Sequential Substitutions in a Nanobody Directed at the PH Domain of Plekhj1

The target was the pleckstrin homology (PH) domain of zebrafish Plekhj1 (pleckstrin homology domain-containing family J member 1). PH domains are best known as modules that bind membrane phosphoinositides. Every structure and outcome described here was computed, not measured in an experiment, and whether any of these designs truly binds is unknown.

Target sequence: PTQRAAELGMRGPKKGDVVKKRFVKLIVNFLFYFRTDEDEPIGALLLEQCRVEREDLQVFSIVFLDEAERKYLFECDSQEQCAEWIDAIIKASY

The binder was a nanobody, a single antibody domain that makes contact mainly through three loops, CDR1 to CDR3. Residues are numbered sequentially along each chain, not by an antibody scheme.

Starting nanobody: QVQLVESGGGLVRTGGSLRLSCAASGSLSDFYSFKWYRQAPGLQREWIATISYKGTVYYASSVEGRFTGSRENEETVYLYLNNLEPEDTAVYYCEVKDLFSNQRYWGQGTQVTVSS

Predicted starting complex, target first:
């Protein structure tokens, strides 16, 4: 079952990537992301060997501890939502 | 390299208003936030406002209701200082943090002096 879902700003890990609005769903230990109003995911992040950090009041990151150290950024609509997402992802990554 | 320029400071009487600006230039990612700080002589630097990437503004309790932050565009933010009092006298600094690189940049500050 879906543990959490919201529209967030999301930026991928490549230097040229930019923030885009995505519908993001946390399901078990996967974070799926979608274009708005689409059923097909753009992709998924497996929440293993990663760390979650608060980057700003409404921004968190997920950094994967592989050799590329891929960093994804997410912007929430409030400090509270940001804290809730961070907590949920940490719990899901156990 | 990122450069920050604060401006808009000056001398104003108690009860007056000023608009400070902070303009960033150089190589930032598309994902960064701004903060305003101030430092009066002999005191520690005080955080006063954060302007998030989306333009949401958070304030320290000491200035809430009197100061208003806004984001003009991706590179420029303002801080409107209203109902100024002598204790607001300080050098005002902005800081930008590139949230992708975690680099922090700040300028030399702009002096605000409030006379009675």
């Amino acid at each position: 079952p879906t543990q959490r879902a919201a529209e967030l700003g999301m930026r991928g890990p490549k230097k040229g990537d930019v923030v885009k609005k995505r519908f993001v769903k946390l399901i078990v230990n996967f974070l799926f992301y979608f274009r708005t109003d689409e059923d097909e995911p753009i992709g998924a992040l497996l929440l293993e060997q990663c760390r979650v950090e608060r980057e700003d009041l409404q921004v968190f990151s997920i950094v994967f501890l592989d050799e590329a150290e891929r960093k994804y950024l997410f912007e929430c609509d409030s400090q509270e939502q940001c804290a809730e997402w961070i907590d949920a992802i940490i719990k899901a990554s156990y | 390299q990122v450069q920050l320029v604060e401006s808009g400071g000056g001398l104003v009487r108690t009860g007056g208003s000023l608009r400070l600006s902070c303009a960033a230039s150089g190589s930032l990612s598309d994902f960064y936030s701004f903060k305003w700080y101030r430092q009066a002589p002999g005191l520690q630097r005080e955080w006063i406002a954060t302007i998030s990437y989306k333009g949401t503004v958070y304030y320290a309790s000491s200035v809430e209701g009197r100061f208003t932050g806004s984001r003009e565009n991706e590179e420029t933010v303002y801080l409107y200082l209203n109902n100024l009092e002598p204790e607001d006298t300080a050098v005002y600094y902005c800081e930008v943090k590139d949230l992708f690189s975690n680099q922090r940049y700040w300028g030399q500050g702009t002096q605000v002096t409030v006379s009675s």

The modelled site was a mixed surface. Target strands supplied Arg11, Glu55, Asp56, Val59, Lys71, Leu73 and Glu75, and neighbouring loops added Val19, Gln58 and Asp77. It thus combined a small greasy patch (Val19, Val59, Leu73) with charges of both signs. In the starting model, binder Phe31 (CDR1) covered much of that patch, binder Tyr58 (CDR2) lay by target Gln58, and binder Leu99 and Phe100 (CDR3) reached the strands. Each trial below altered the incumbent, the best design up to that point.

1. Trial 1 combined the substitutions p.Lys54Tyr (CDR2), p.Phe100Tyr and p.Asn102Ser (both CDR3). Computed binding went down, and the incumbent stayed. Lys54 had paired its charge with target Asp77 and lain against target Glu75, Phe100 had packed on target Arg11, Pro13 and Leu73, and Asn102 had made only slight contact. The model settled on no reliable placement for the variant, so its contacts cannot be read and the cause remains open.

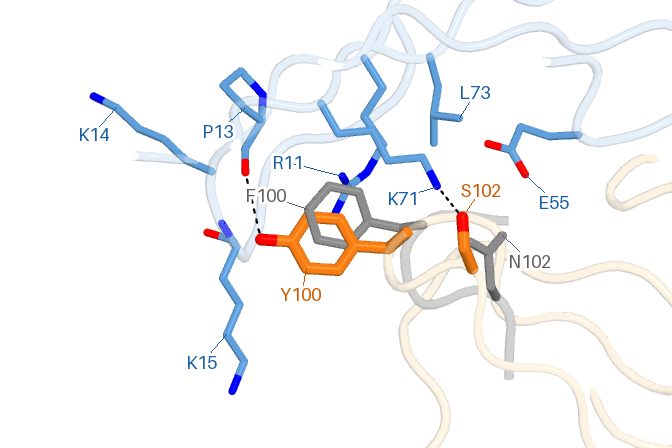
Close-up of p.Phe100Tyr and p.Asn102Ser, with the old side chains gray, the new ones orange and target residues, including Arg11, Leu73 and Lys71, blue. These views use one predicted model apiece and draw its polar contacts as dashes; the text counts only contacts that most of the models share.

2. Trial 2 introduced p.Lys54Met and p.Tyr58Asn in CDR2 with p.Leu99Asn in CDR3. Computed binding went up by a large margin, and this triple variant became the incumbent. Met54 gave up the salt bridge to target Asp77 but packed on target Gly9, Lys21 and Glu75. Asn58 kept contact with target Leu57 and hydrogen-bonded to target Gln58 and Gln79, while Asn99 shifted its packing from target Asp56 towards Leu73. Elsewhere, binder Lys35 gained a salt bridge with target Asp56. The broader packing of uncharged Met54 may have contributed, but the three substitutions were not separated.

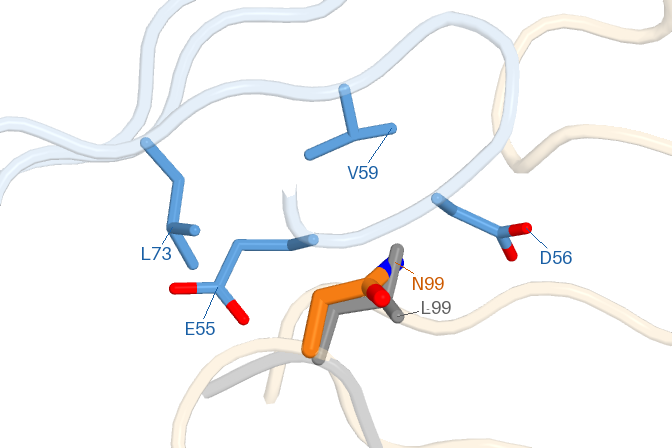
Close-up of p.Leu99Asn beside target residues Glu55, Asp56, Val59 and Leu73.

3. Trial 3 revisited two of those positions with p.Asn58Phe and p.Asn99Tyr. The variant was expected to be a stronger binder, by a plain margin, and replaced the incumbent. Phe58 lost the hydrogen bonds of Asn58 and packed instead on target Gln58 and Ser78. Tyr99 spread over target Glu55, Asp56, Val59 and Leu73 and added a hydrogen bond to Asp56. A likely reason is that tyrosine offers both a large ring for the greasy patch and a polar group for its acidic edge, although Phe58 arrived in the same step.

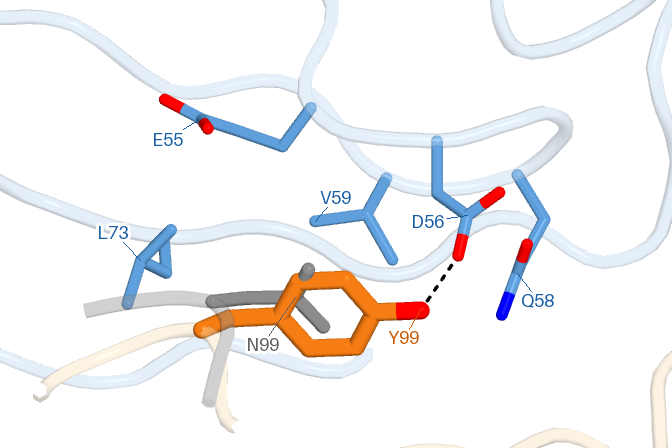
Close-up of p.Asn99Tyr with target residues Asp56, Gln58, Val59 and Leu73.

4. Trial 4 paired p.Tyr53Pro (CDR2) with p.Asn102Gly (CDR3). It was expected to be a weaker binder, so the incumbent was retained. Tyr53 had packed on target Val19 and formed a backbone hydrogen bond to target Glu75; Pro53 kept only marginal contact with target Gln58 and Glu75. Gly102 lost the hydrogen bond that Asn102 had made to target Lys71. The smaller proline, lacking an aromatic ring, probably left Val19 less well covered, but the pair was not tested apart.

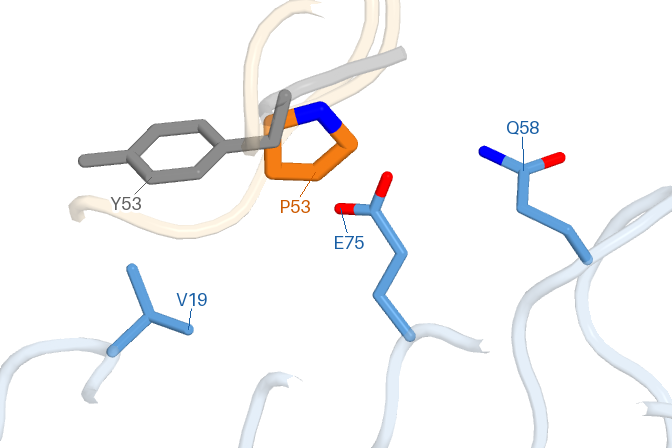
Close-up of p.Tyr53Pro near target residues Val19, Gln58 and Glu75.

5. Trial 5 made p.Ser52Gly (CDR2) and p.Phe100Tyr (CDR3). Computed binding was essentially unchanged, and the incumbent was kept. Ser52 had packed on target Gln58, which Gly52 scarcely reached. Tyr100 still packed on target Arg11 but no longer on Lys15, and binder Asn102 lost its hydrogen bond to target Lys71. Since both side chains had made modest contacts, little may have been at stake, though opposing effects could also have cancelled.

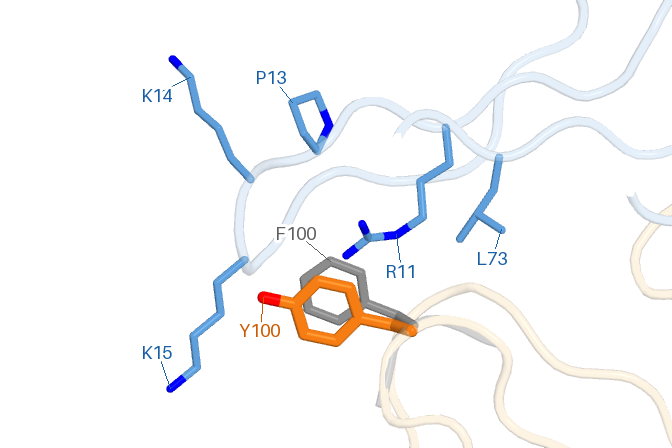
Close-up of p.Phe100Tyr with target residues Arg11, Pro13, Lys15 and Leu73.

6. Trial 6 joined p.Tyr53Phe (CDR2) to p.Tyr99Lys (CDR3). Computed binding went down sharply, and the variant was set aside. In the incumbent, Tyr53 packed on target Val19, while Tyr99 covered target Glu55, Asp56, Val59 and Leu73 and hydrogen-bonded to Asp56. No trustworthy pose emerged for the variant. Lysine could in principle suit the acidic residues, but it has no ring to cover Val59 and Leu73, which may have mattered more.

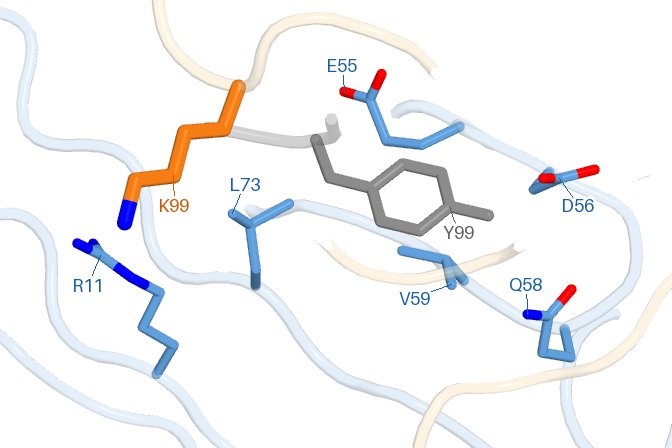
Close-up of p.Tyr99Lys, with the variant laid onto the earlier design's pose, near target residues Asp56, Val59 and Leu73.

7. Trial 7 brought together p.Lys35Asp (CDR1), p.Thr56Ser (CDR2) and p.Phe100Trp (CDR3). The result was expected to be a weaker binder, and the incumbent stood. Lys35 had formed a salt bridge with target Asp56; Asp35 instead placed a second negative charge near it, a probable source of repulsion. Residue 56 made only slight contact with target Asp77 before and after. Trp100 held on to target Arg11 and exchanged Lys15 for Pro13 and Lys14.

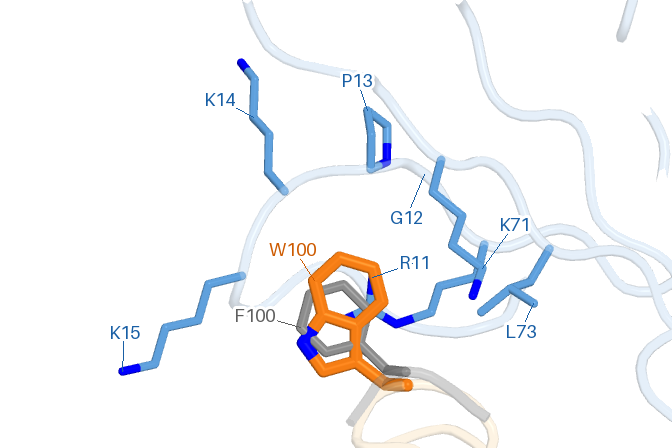
Close-up of p.Phe100Trp with target residues Arg11, Pro13, Lys14 and Lys15.

8. Trial 8 tested p.Phe31Arg (CDR1) with p.Tyr99Leu (CDR3). Computed binding fell a long way, leaving the incumbent in place. Phe31 had packed on target Arg11, Val19, Val59, Leu73 and Glu75, and Tyr99 had occupied the adjoining surface around target Asp56. The model gave no dependable pose for the replacements. Both substitutions removed an aromatic ring from the greasy patch, which is a plausible reason for the drop, but their shares cannot be divided.

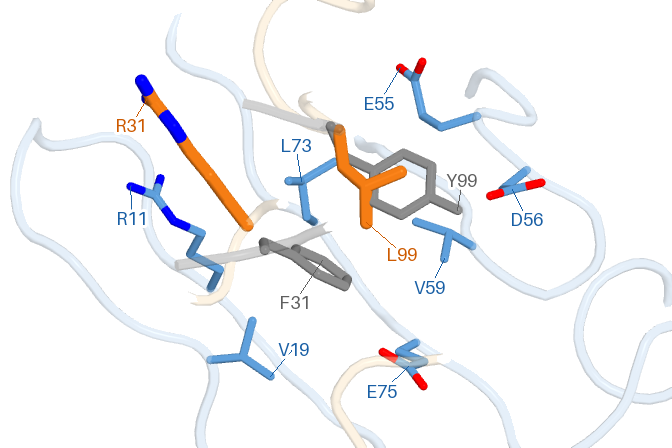
Close-up of p.Phe31Arg and p.Tyr99Leu with target residues Arg11, Val19, Val59, Leu73 and Glu75.

9. Trial 9 carried p.Ser33Asp (CDR1) and p.Phe58Leu (CDR2). The pair was expected to be a much weaker binder and was not taken forward. Ser33 had hydrogen-bonded to target Gln58, and Phe58 had packed on target Gln58 and Ser78. The variant had no reliable pose. Asp33 would bring negative charge to a region that already holds target Asp56, a possible but unproven cause; Leu58 also sacrificed an aromatic ring.

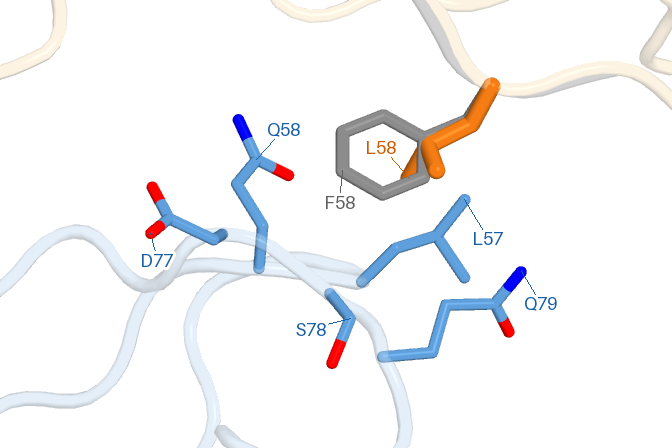
Close-up of p.Phe58Leu, with the variant laid onto the earlier design's pose, near target residues Gln58, Ser78 and Gln79.

10. Trial 10 consisted of p.Phe58Pro (CDR2) and p.Lys97His (CDR3). Computed binding went down, and the incumbent remained. Pro58 made only faint contact with target Leu57, Gln58 and Gln79, where Phe58 had packed on Gln58 and Ser78. His97 lost the hydrogen bond from the Lys97 side chain to the backbone of target Glu55. Proline's smaller, non-aromatic side chain may explain the thinner packing, but either substitution could have lowered the prediction.

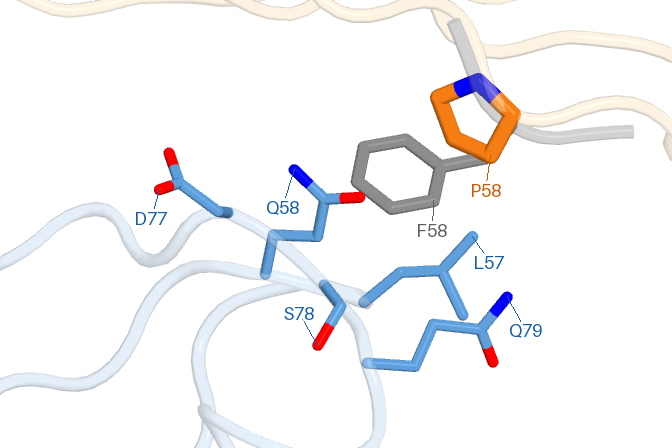
Close-up of p.Phe58Pro with target residues Leu57, Gln58, Ser78 and Gln79.

11. Trial 11 set p.Met54Arg (CDR2) beside p.Tyr99Leu (CDR3). The variant was expected to be a far weaker binder, and the incumbent was unchanged. Arg54 formed salt bridges with target Glu75 and Asp77 but no longer packed on target Gly9 and Lys21. Leu99 kept target Asp56 and Val59 while losing Glu55, Leu73 and the hydrogen bond to Asp56. The added salt bridges evidently did not offset the losses in the model, perhaps because leucine is smaller and cannot hydrogen-bond through its side chain.

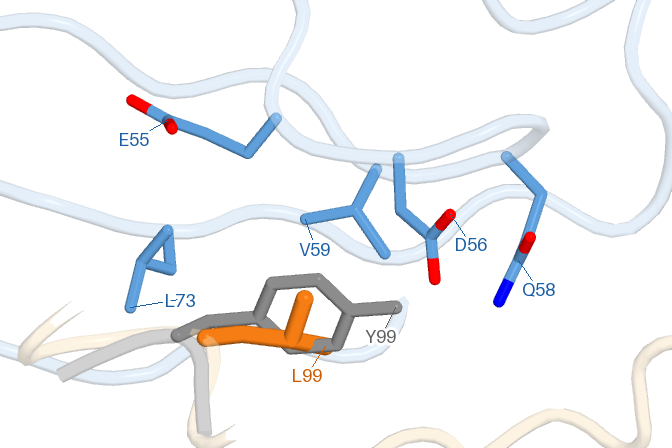
Close-up of p.Tyr99Leu with target residues Glu55, Asp56, Val59 and Leu73.

12. Trial 12 united p.Phe58Tyr (CDR2) with p.Tyr99Leu and p.Phe100Tyr (both CDR3). Computed binding went down by a large amount, and the incumbent held. The replaced side chains had packed on target Gln58 and Ser78, on the patch around target Val59, and on target Arg11 and Lys15, respectively. With no settled pose, the new contacts are unknown. Loss of the Tyr99 ring and its polar group is a reasonable suspect, not an isolated cause.

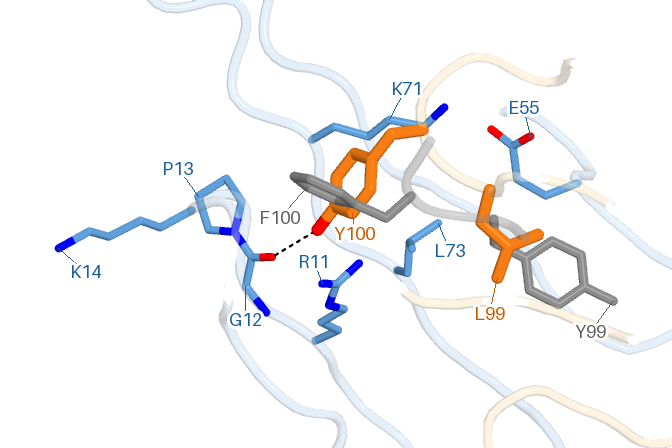
Close-up of p.Tyr99Leu and p.Phe100Tyr with target residues Arg11, Glu55, Lys71 and Leu73.

13. Trial 13 comprised p.Thr50Ala and p.Ser52Pro in CDR2 and p.Tyr99His in CDR3. It was expected to be a weaker binder, and the incumbent was kept. Ala50 lost an already slight contact, whereas Pro52 packed on target Glu75 as well as Gln58. His99 retained target Asp56 and Val59 but gave up Glu55, Leu73 and the hydrogen bond to Asp56. Binder Met54 also drew away from target Gly9 and Glu75. Histidine's smaller ring may have covered the patch less fully.

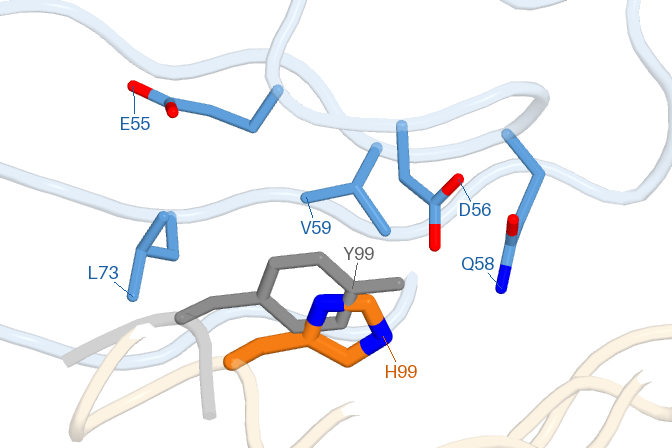
Close-up of p.Tyr99His with target residues Glu55, Asp56, Val59 and Leu73.

14. Trial 14 placed p.Ser52Glu and p.Phe58Asp in CDR2 alongside p.Asn102Lys in CDR3. Computed binding dropped steeply, so nothing was carried forward. Ser52 and Phe58 had packed on target Gln58, and Asn102 had hydrogen-bonded to target Lys71. No firm pose was obtained. Like charges offer a likely reason: the new acids would lie near target Glu75 and Asp77, and Lys102 near target Lys71.

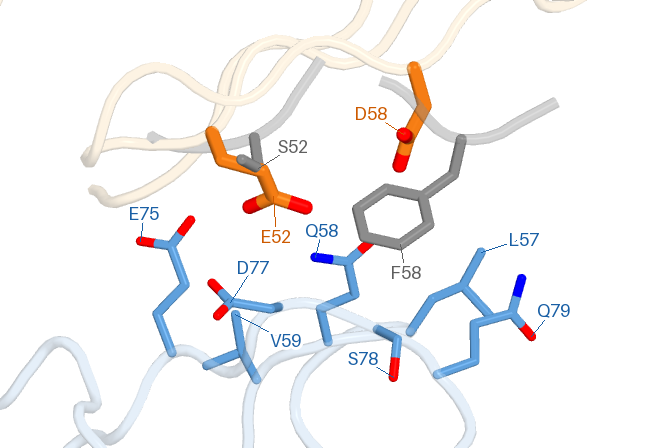
Close-up of p.Phe58Asp and p.Ser52Glu with target residues Gln58, Glu75, Asp77 and Ser78.

15. Trial 15 coupled p.Phe31Ser (CDR1) with p.Phe58Tyr (CDR2). The variant was expected to be a far weaker binder, and the incumbent was retained. Phe31 had spanned target Arg11, Val19, Val59, Leu73 and Glu75; Phe58 had packed on target Gln58 and Ser78. The model again offered no pose to interpret. Serine is too small to replace the broad packing of phenylalanine, a probable contributor, while the effect of Tyr58 remains unresolved.

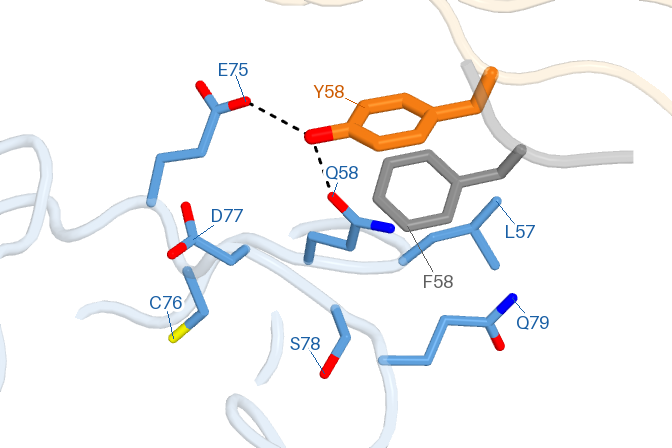
Close-up of p.Phe58Tyr with target residues Gln58, Asp77, Ser78 and Gln79.

16. Trial 16 linked p.Ser29Pro (CDR1) to p.Phe100Ile (CDR3). Computed binding went up plainly, and the variant became the incumbent. Residue 29 had no steady target contact before or after. Ile100 still packed on target Arg11 but released Lys15. Tyr99 gained a hydrogen bond to target Gln58 and lost its packing on Glu55, while the hydrogen bond from binder Asn102 to target Lys71 disappeared. These mixed changes do not clearly explain the gain, nor show which substitution produced it.

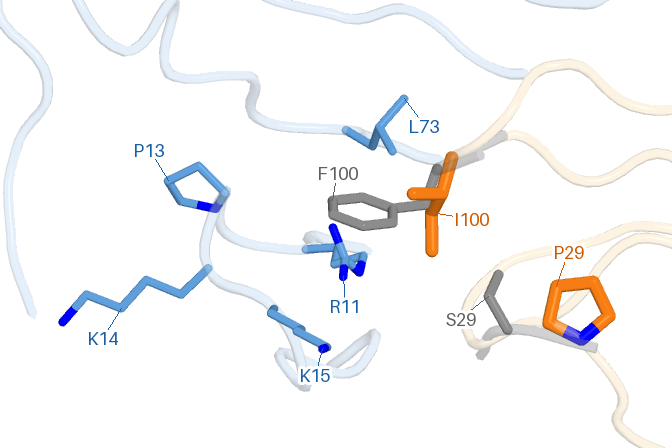
Close-up of p.Phe100Ile and p.Ser29Pro with target residues Arg11, Pro13, Lys15 and Leu73.

The variant from trial 16 was the best design overall and was predicted to bind far better than the starting nanobody. It differed from the start by p.Ser29Pro, p.Lys54Met, p.Tyr58Phe, p.Leu99Tyr and p.Phe100Ile.

Final nanobody: QVQLVESGGGLVRTGGSLRLSCAASGSLPDFYSFKWYRQAPGLQREWIATISYMGTVFYASSVEGRFTGSRENEETVYLYLNNLEPEDTAVYYCEVKDYISNQRYWGQGTQVTVSS

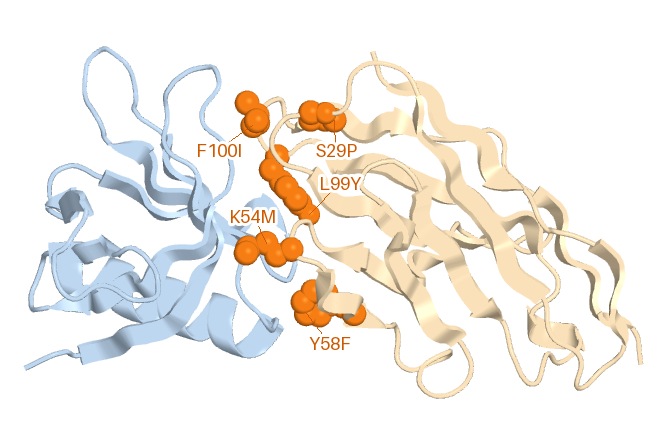
The whole final complex, with the target pale blue, the binder pale orange and the side chains that differ from the start shown as orange spheres.

What this target wants from a binder, according to the predictions, is aromatic cover over its greasy patch with fitting polar contacts around it. Positions 31 and 99 appear central. Phe31 spans target Val19, Val59 and Leu73, and both trials that replaced it fell far. At position 99, tyrosine combines packing on Val59 and Leu73 with a hydrogen bond to Asp56; lysine, leucine and histidine all appeared in weaker variants, always with other substitutions.

In CDR2, the predictions favor Tyr53 against target Val19, uncharged Met54 along Gly9, Lys21 and Glu75, and Phe58 by Gln58 and Ser78. Replacements for Phe58 accompanied losses each time, even the closely related tyrosine, but never alone. Lys35 and Lys97 suit the acidic side of the site, through a salt bridge to Asp56 and a hydrogen bond to the backbone of Glu55. Position 100 seems more tolerant: tyrosine appeared in a neutral pair and isoleucine in an improved one.

The predictions advise against trading the aromatic residues at 31 and 99 for small or purely charged side chains, and against adding acids near target Asp56, Glu75 and Asp77. An extra salt bridge is not a dependable remedy, as Arg54 showed. Because every trial changed at least two residues, these preferences are best treated as hypotheses for testing one substitution at a time.